Interviewer: What is the starting design, and how does it sit on its target?

Designer: It is a 65-residue helical minibinder against the glutamate-rich protein GrpB from Bacilli. Every structure and outcome here is computed, not measured.

Interviewer: The target sequence is: MQITVVDYDSKWETMYLKEELALKEMLQEDLISSFHIGSTSVSGLKAKPIIDILLVVNDIAGVDTLSSSFEKLGYEVMGEFGIKGRRYFRKGGDNRTHQIHAFQFDQVQDIERHLSFRDYLRQNPQVCVAYGDLKRELAAKYPNDIEGYGDGKDDFVKKVEQEALKWHWKTR

The binder starts as: MSKEEKKIIAELEGLRPYFTEEEFERLVEARLNGATGRELYRLAKRLSPEYDAIDNFFAPAFDEY

A model of the two together, with the target as the first chain:
């Protein structure tokens, strides 16, 4: 698998909004809120062109009843995929386009870490540029090595995650 | 077969073509014992190193943000 990091593309916001509409119709009253998250949600951030979506739901068991509906939208149903309480979905096969992270409203830690990470980068352009440049450098160094790419950015991401959470509490 | 084991088998079903039955059972067991996505990826690549599909399956474990 070749790792491709590209410049920010404003069409990513349009892609998110189109998917949000379909998901709102499918989930109806169980969906409390949907958010564009991950690197494609941050204007100016170089990223792999994959739309990450955070769904905050009233009842996570309700999401389980919709597996066929997710499949009709083109999603592979992945269960928790390593994060207890999460429902994870992905679309596009080898040409991944969308990834969904669904959490019940009271799974606060996972919801907050995704949103604060996004919001912090949106408010800190120098960190945004540094992260984008690091990703591009790692994609060039490890074009076919997801472990090398991921391991190479891990310290940066963990540091930003912590700073984003501290910033979140300071500004509440 | 436990309820948890059935859930993990369903989670990992997309990997089944790339492993022998015994190897796939080892992946399920590792997950049951608490292996993270990255740990499971490393086991999967050790057992069957030649398939790009394994990398694609586990990519999210290395790129959460």
């Amino acid at each position: 698998m070749q790792i491709t990091v590209v410049d920010y593309d404003s069409k990513w916001e349009t892609m998110y909004l189109k998917e949000e509409l379909a998901l709102k119709e499918m989930l109806q009253e169980d969906l409390i809120s949907s958010f564009h998250i991950g690197s494609t949600s941050v204007s100016g951030l170089k990223a792999k062109p994959i739309i990450d979506i955070l769904l905050v739901v009233n009842d996570i068991a309700g999401v389980d009843t919709l597996s066929s509906s997710f499949e009709k939208l083109g999603y592979e149903v992945m269960g928790e995929f390593g994060i207890k309480g999460r429902r994870y979905f992905r679309k596009g096969g080898d040409n991944r386009t969308h990834q969904i992270h669904a959490f019940q409203f009271d799974q606060v830690q996972d919801i907050e870490r995704h949103l604060s990470f996004r919001d912090y980068l949106r408010q800190n352009p120098q960190v945004c540029v540094a992260y984008g440049d690091l990703k591009r450098e790692l994609a060039a160094k490890y074009p076919n090595d997801i472990e090398g790419y991921g391991d190479g950015k891990d310290d940066f991401v963990k540091k930003v995650e912590q700073e984003a959470l501290k910033w979140h509490w300071k500004t509440r | 077969m436990s309820k948890e084991e059935k859930k993990i088998i369903a989670e990992l079903e997309g990997l089944r073509p790339y492993f022998t039955e015994e190897e796939f059972e080892r992946l399920v067991e590792a997950r049951l014992n608490g292996a993270t996505g990255r740990e499971l990826y490393r086991l999967a690549k050790r057992l069957s190193p030649e398939y790009d599909a394994i990398d694609n399956f586990f990519a999210p474990a290395f790129d959460e943000y």

Which parts meet?

Designer: The binder's fourth helix lies against target Met78, Phe81, Tyr88 and Ile146. Its third helix faces acidic residues, its first reaches Phe81, and its tail makes salt bridges and ends near target His114 and Phe117.

Interviewer: What does p.Glu11Ala do in the first helix?

Designer: It is predicted to impair binding. Binder Glu11 hydrogen-bonds to the backbone of target Phe81, whereas alanine just rests against Met78. New packing elsewhere apparently cannot make up for the long polar side chain.

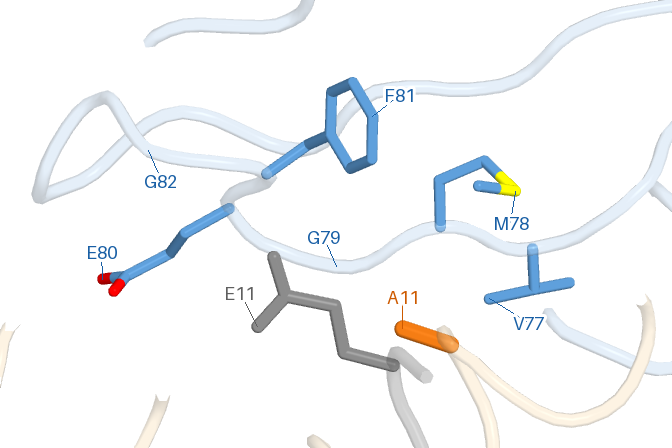
Close-up of p.Glu11Ala near target Met78 and Phe81, with the old side chain gray, the new one orange and target residues blue. Throughout, dashed lines are the polar contacts of just the one model drawn; only those that persist from model to model count as bonds in the text.

Interviewer: And p.Tyr65Leu, at the tail's tip?

Designer: Predicted binding hardly changes. Leucine gives up tyrosine's hydrogen bonds to target Ser39, Arg113 and Glu161, but still contacts His114, Phe117 and Val157 and gains a backbone hydrogen bond to Tyr131. Filling this space may matter more than having a hydroxyl.

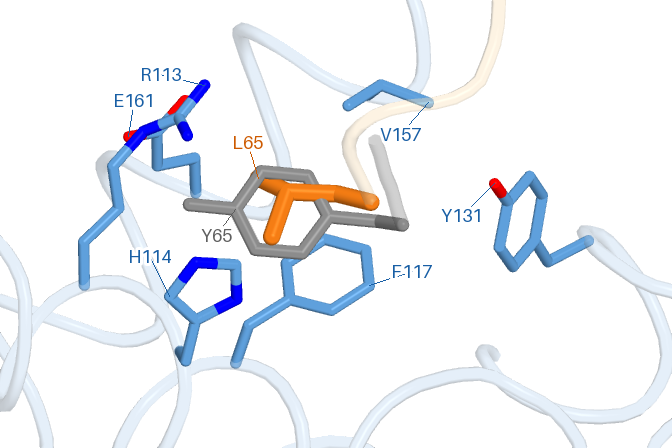
p.Tyr65Leu among target Arg113, His114, Phe117 and Glu161.

Interviewer: How about p.Phe57Leu, in the fourth helix?

Designer: This mutant scores below the starting design. Phenylalanine lies against target Met78, Phe81 and Arg90, and its backbone hydrogen-bonds to Arg90. Leucine keeps only Phe81, suggesting that it takes a broad ring to span all three.

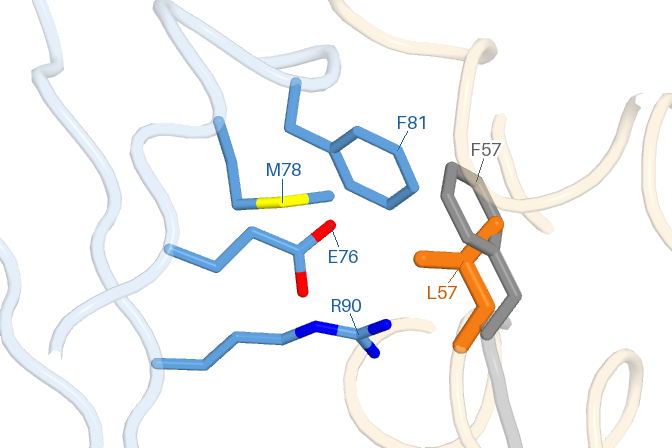
p.Phe57Leu with target Met78, Phe81 and Arg90.

Interviewer: Further along that helix, p.Phe62Ile?

Designer: That is predicted to impair binding too. The ring covers target Ile146 and Glu147, while isoleucine reaches only Ile146. The smaller, branched side chain probably covers too little surface.

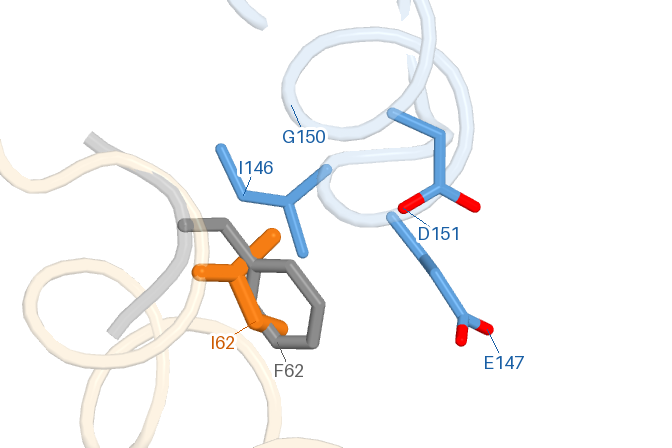
p.Phe62Ile beside target Ile146 and Glu147.

Interviewer: What about p.Glu64Asp in the tail?

Designer: It scores about level. Aspartate, one carbon shorter, loses the salt bridge to target Arg113 and only grazes His114, so that bridge seems dispensable.

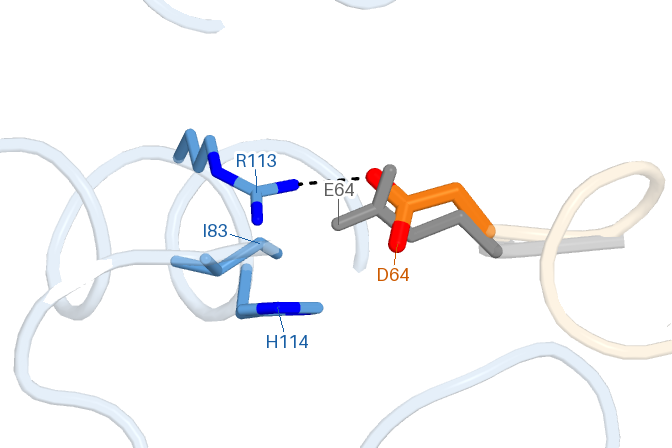
p.Glu64Asp near target Arg113 and His114.

Interviewer: And p.Arg42Lys, in the third helix?

Designer: Again, little change in predicted binding. Arginine's salt bridge to target Glu147 dwindles to a faint contact. Lysine still offers positive charge near an acidic surface, which may suffice.

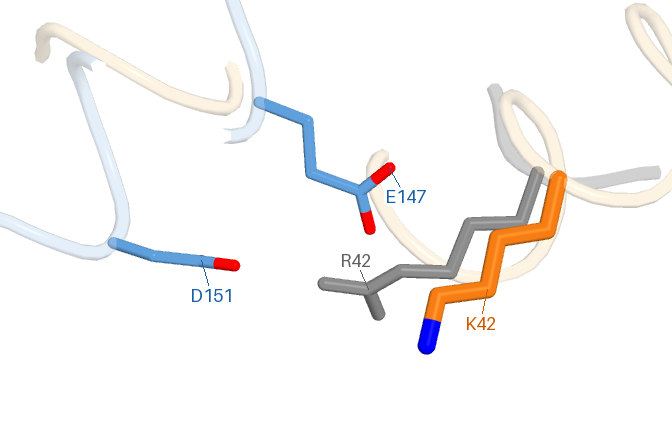
p.Arg42Lys facing target Glu147 and Asp151.

Interviewer: Back in the tail, p.Asp63Tyr?

Designer: The substitution is predicted to impair binding. Aspartate forms salt bridges with target Lys48 and Lys153. Tyrosine instead touches Met1, Ile3, Lys48, Ile146 and Tyr149, but that wider packing seems a poor trade for a negative charge between two lysines.

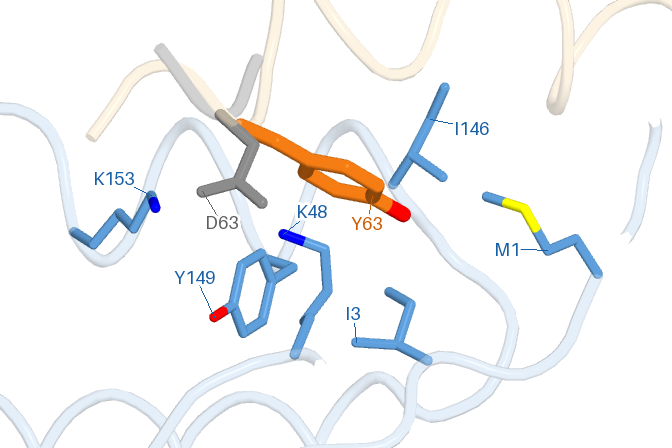
p.Asp63Tyr with target Lys48, Tyr149 and Lys153.

Interviewer: What happens with p.Ala61Phe, in the fourth helix?

Designer: It is predicted to improve binding and becomes the best design so far. Alanine has no lasting target contact, while phenylalanine reaches target Phe81. The gain plausibly comes from burying more of that aromatic ring.

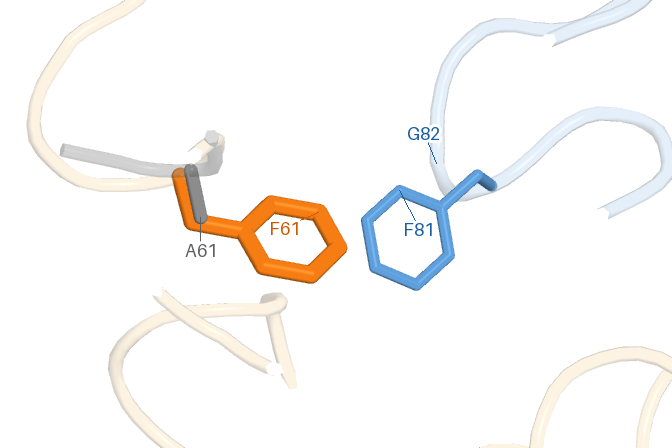
p.Ala61Phe beside target Phe81 and Gly82.

Interviewer: With Phe61 in place, what of p.Asn56Arg, in the same helix?

Designer: It scores level with the best design so far and is not kept. A hydrogen bond to target Asp94 becomes a salt bridge, while the Met1 contact and the backbone hydrogen bond to Arg96 persist. One polar link may simply be standing in for another.

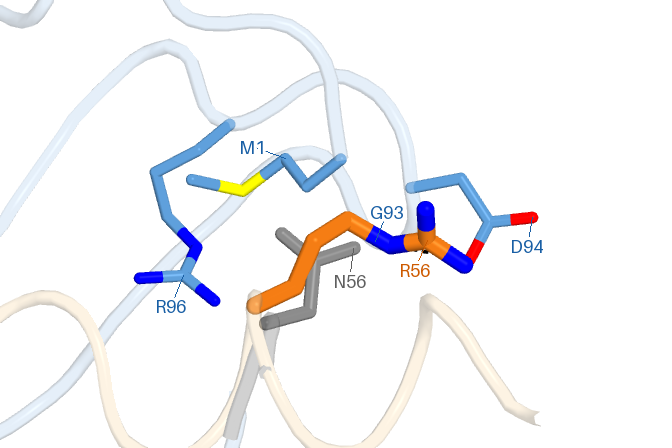
p.Asn56Arg with target Met1, Asp94 and Arg96.

Interviewer: And nearby, p.Pro60Val?

Designer: This mutant scores above the best design so far and replaces it, carrying both Val60 and Phe61. Valine sits against target Phe81 and Tyr88 just as proline does, and binder Asn56 loses its hydrogen bond to Asp94, so the contacts don't explain the gain. Perhaps the helix benefits from the backbone NH that proline lacks.

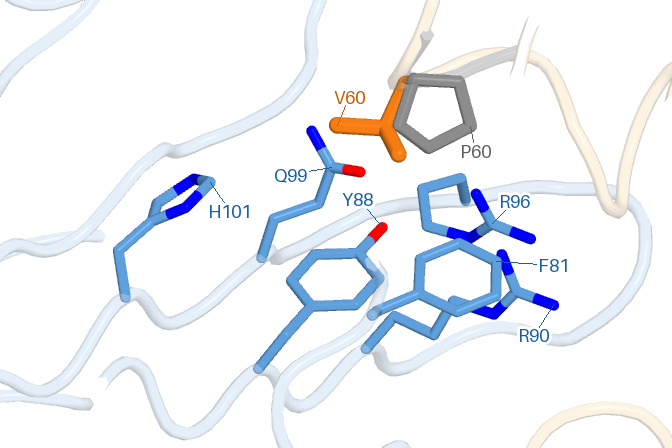
p.Pro60Val against target Phe81 and Tyr88.

Interviewer: How does p.Asn56Arg fare on that background?

Designer: Predicted binding is essentially unchanged, so asparagine stays. Here arginine trades a hydrogen bond to the backbone of target Gly93 for the Asp94 salt bridge. It also leaves binder Glu11 hydrogen-bonded to target Glu80's backbone but close to its like charge, effects that may cancel.

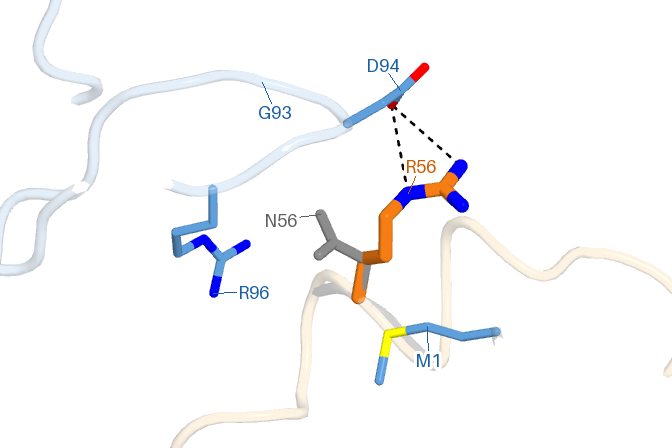
p.Asn56Arg near target Gly93, Asp94 and Arg96.

Interviewer: Returning to the first helix, p.Glu11Ile?

Designer: It scores far below the best design so far. Glu11 now lies against target Phe81, but with isoleucine the binder has no reliably predicted placement, so there are no new contacts to interpret.

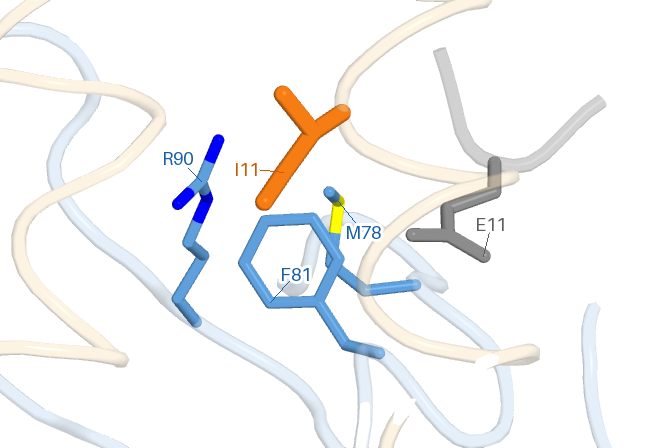
p.Glu11Ile, overlaid on the earlier design's pose, with target Met78, Phe81 and Arg90.

Interviewer: What about p.Glu25Asp, in the second helix?

Designer: That is predicted to be about neutral. Neither residue makes lasting contact with the target, and the charge is preserved. A few contacts shift elsewhere, with no evident net effect.

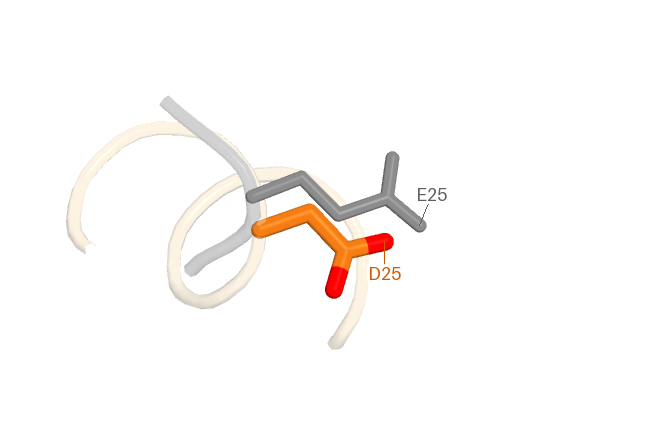
p.Glu25Asp, with no target residue near enough to draw.

Interviewer: And p.Glu11Phe, in the first helix?

Designer: It is predicted to impair binding greatly. The ring touches target Phe81 as glutamate does, but binder Asp52 and Asn56 lose their contacts with target Met1. Since alanine and isoleucine also score below glutamate, I infer that this position prefers a flexible polar side chain despite its hydrophobic neighbours.

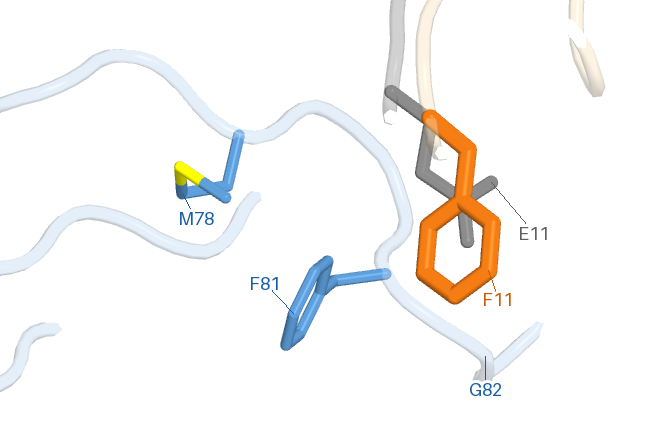
p.Glu11Phe near target Met78, Phe81 and Gly82.

Interviewer: What does p.Arg42Ala do in the third helix?

Designer: The mutant scores far below the best design so far. Alanine loses arginine's packing and salt bridge with target Glu147, and the binder shifts. Its Arg38 parts from target Asp151 and Asp154, and its Tyr41 from Ile146. Given that lysine is tolerated in the starting design, a long, positive side chain probably helps hold this helix in place.

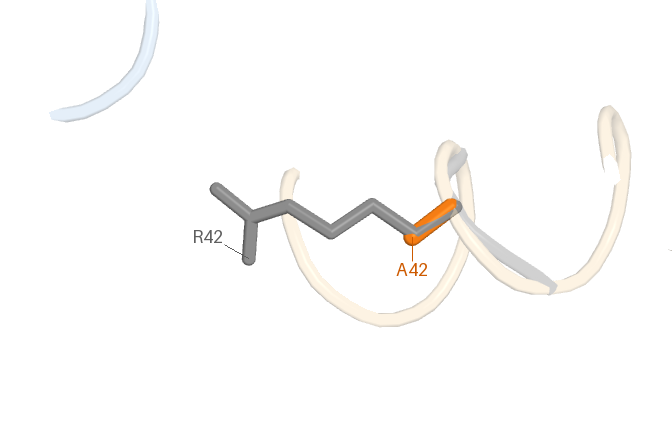
p.Arg42Ala, with the old binder overlaid on the new pose and no target residue near enough to draw.

Interviewer: One helical turn away, p.Arg38Met?

Designer: Here the prediction is greatly impaired binding. Arginine forms salt bridges with target Asp151 and Asp154, while methionine merely brushes Asp151. Methionine is long but neutral, which points to charge as the missing ingredient.

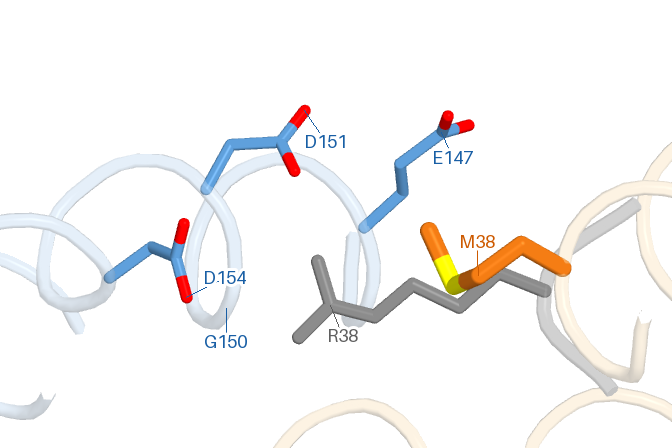
p.Arg38Met facing target Asp151 and Asp154.

Interviewer: Which design comes out best overall?

Designer: The one combining p.Ala61Phe and p.Pro60Val, which scores far above the start and has a confidently predicted interface.

Its sequence is: MSKEEKKIIAELEGLRPYFTEEEFERLVEARLNGATGRELYRLAKRLSPEYDAIDNFFAVFFDEY

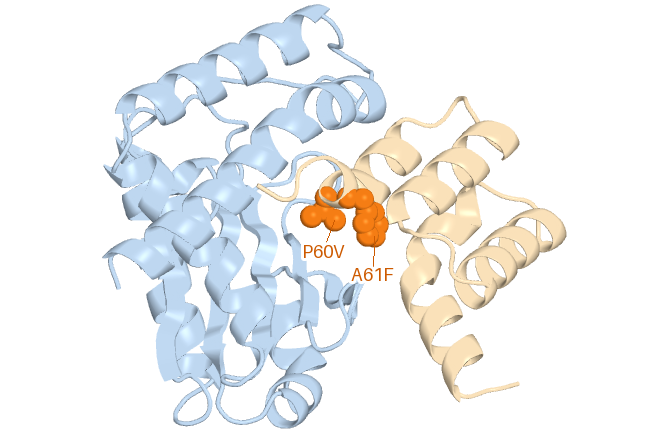
The whole final complex, with the target pale blue, the binder pale orange and the side chains of p.Pro60Val and p.Ala61Phe as orange spheres.

Interviewer: So what does this target want from a binder?

Designer: The predictions favor hydrophobic cover around target Phe81, from binder Phe57, Val60 and Phe61, with Phe62 over target Ile146 and Glu147. They also favor complementary charge: binder Arg38 toward target Asp151 and Asp154, arginine or lysine at binder position 42 toward Glu147, and binder Asp63 between target Lys48 and Lys153. Binder Glu11 is best retained, while positions 25, 56, 64 and 65 tolerate the substitutions tried. Avoid shrinking the rings at 57 and 62, removing the charges at 38, 42 and 63, or making position 11 hydrophobic.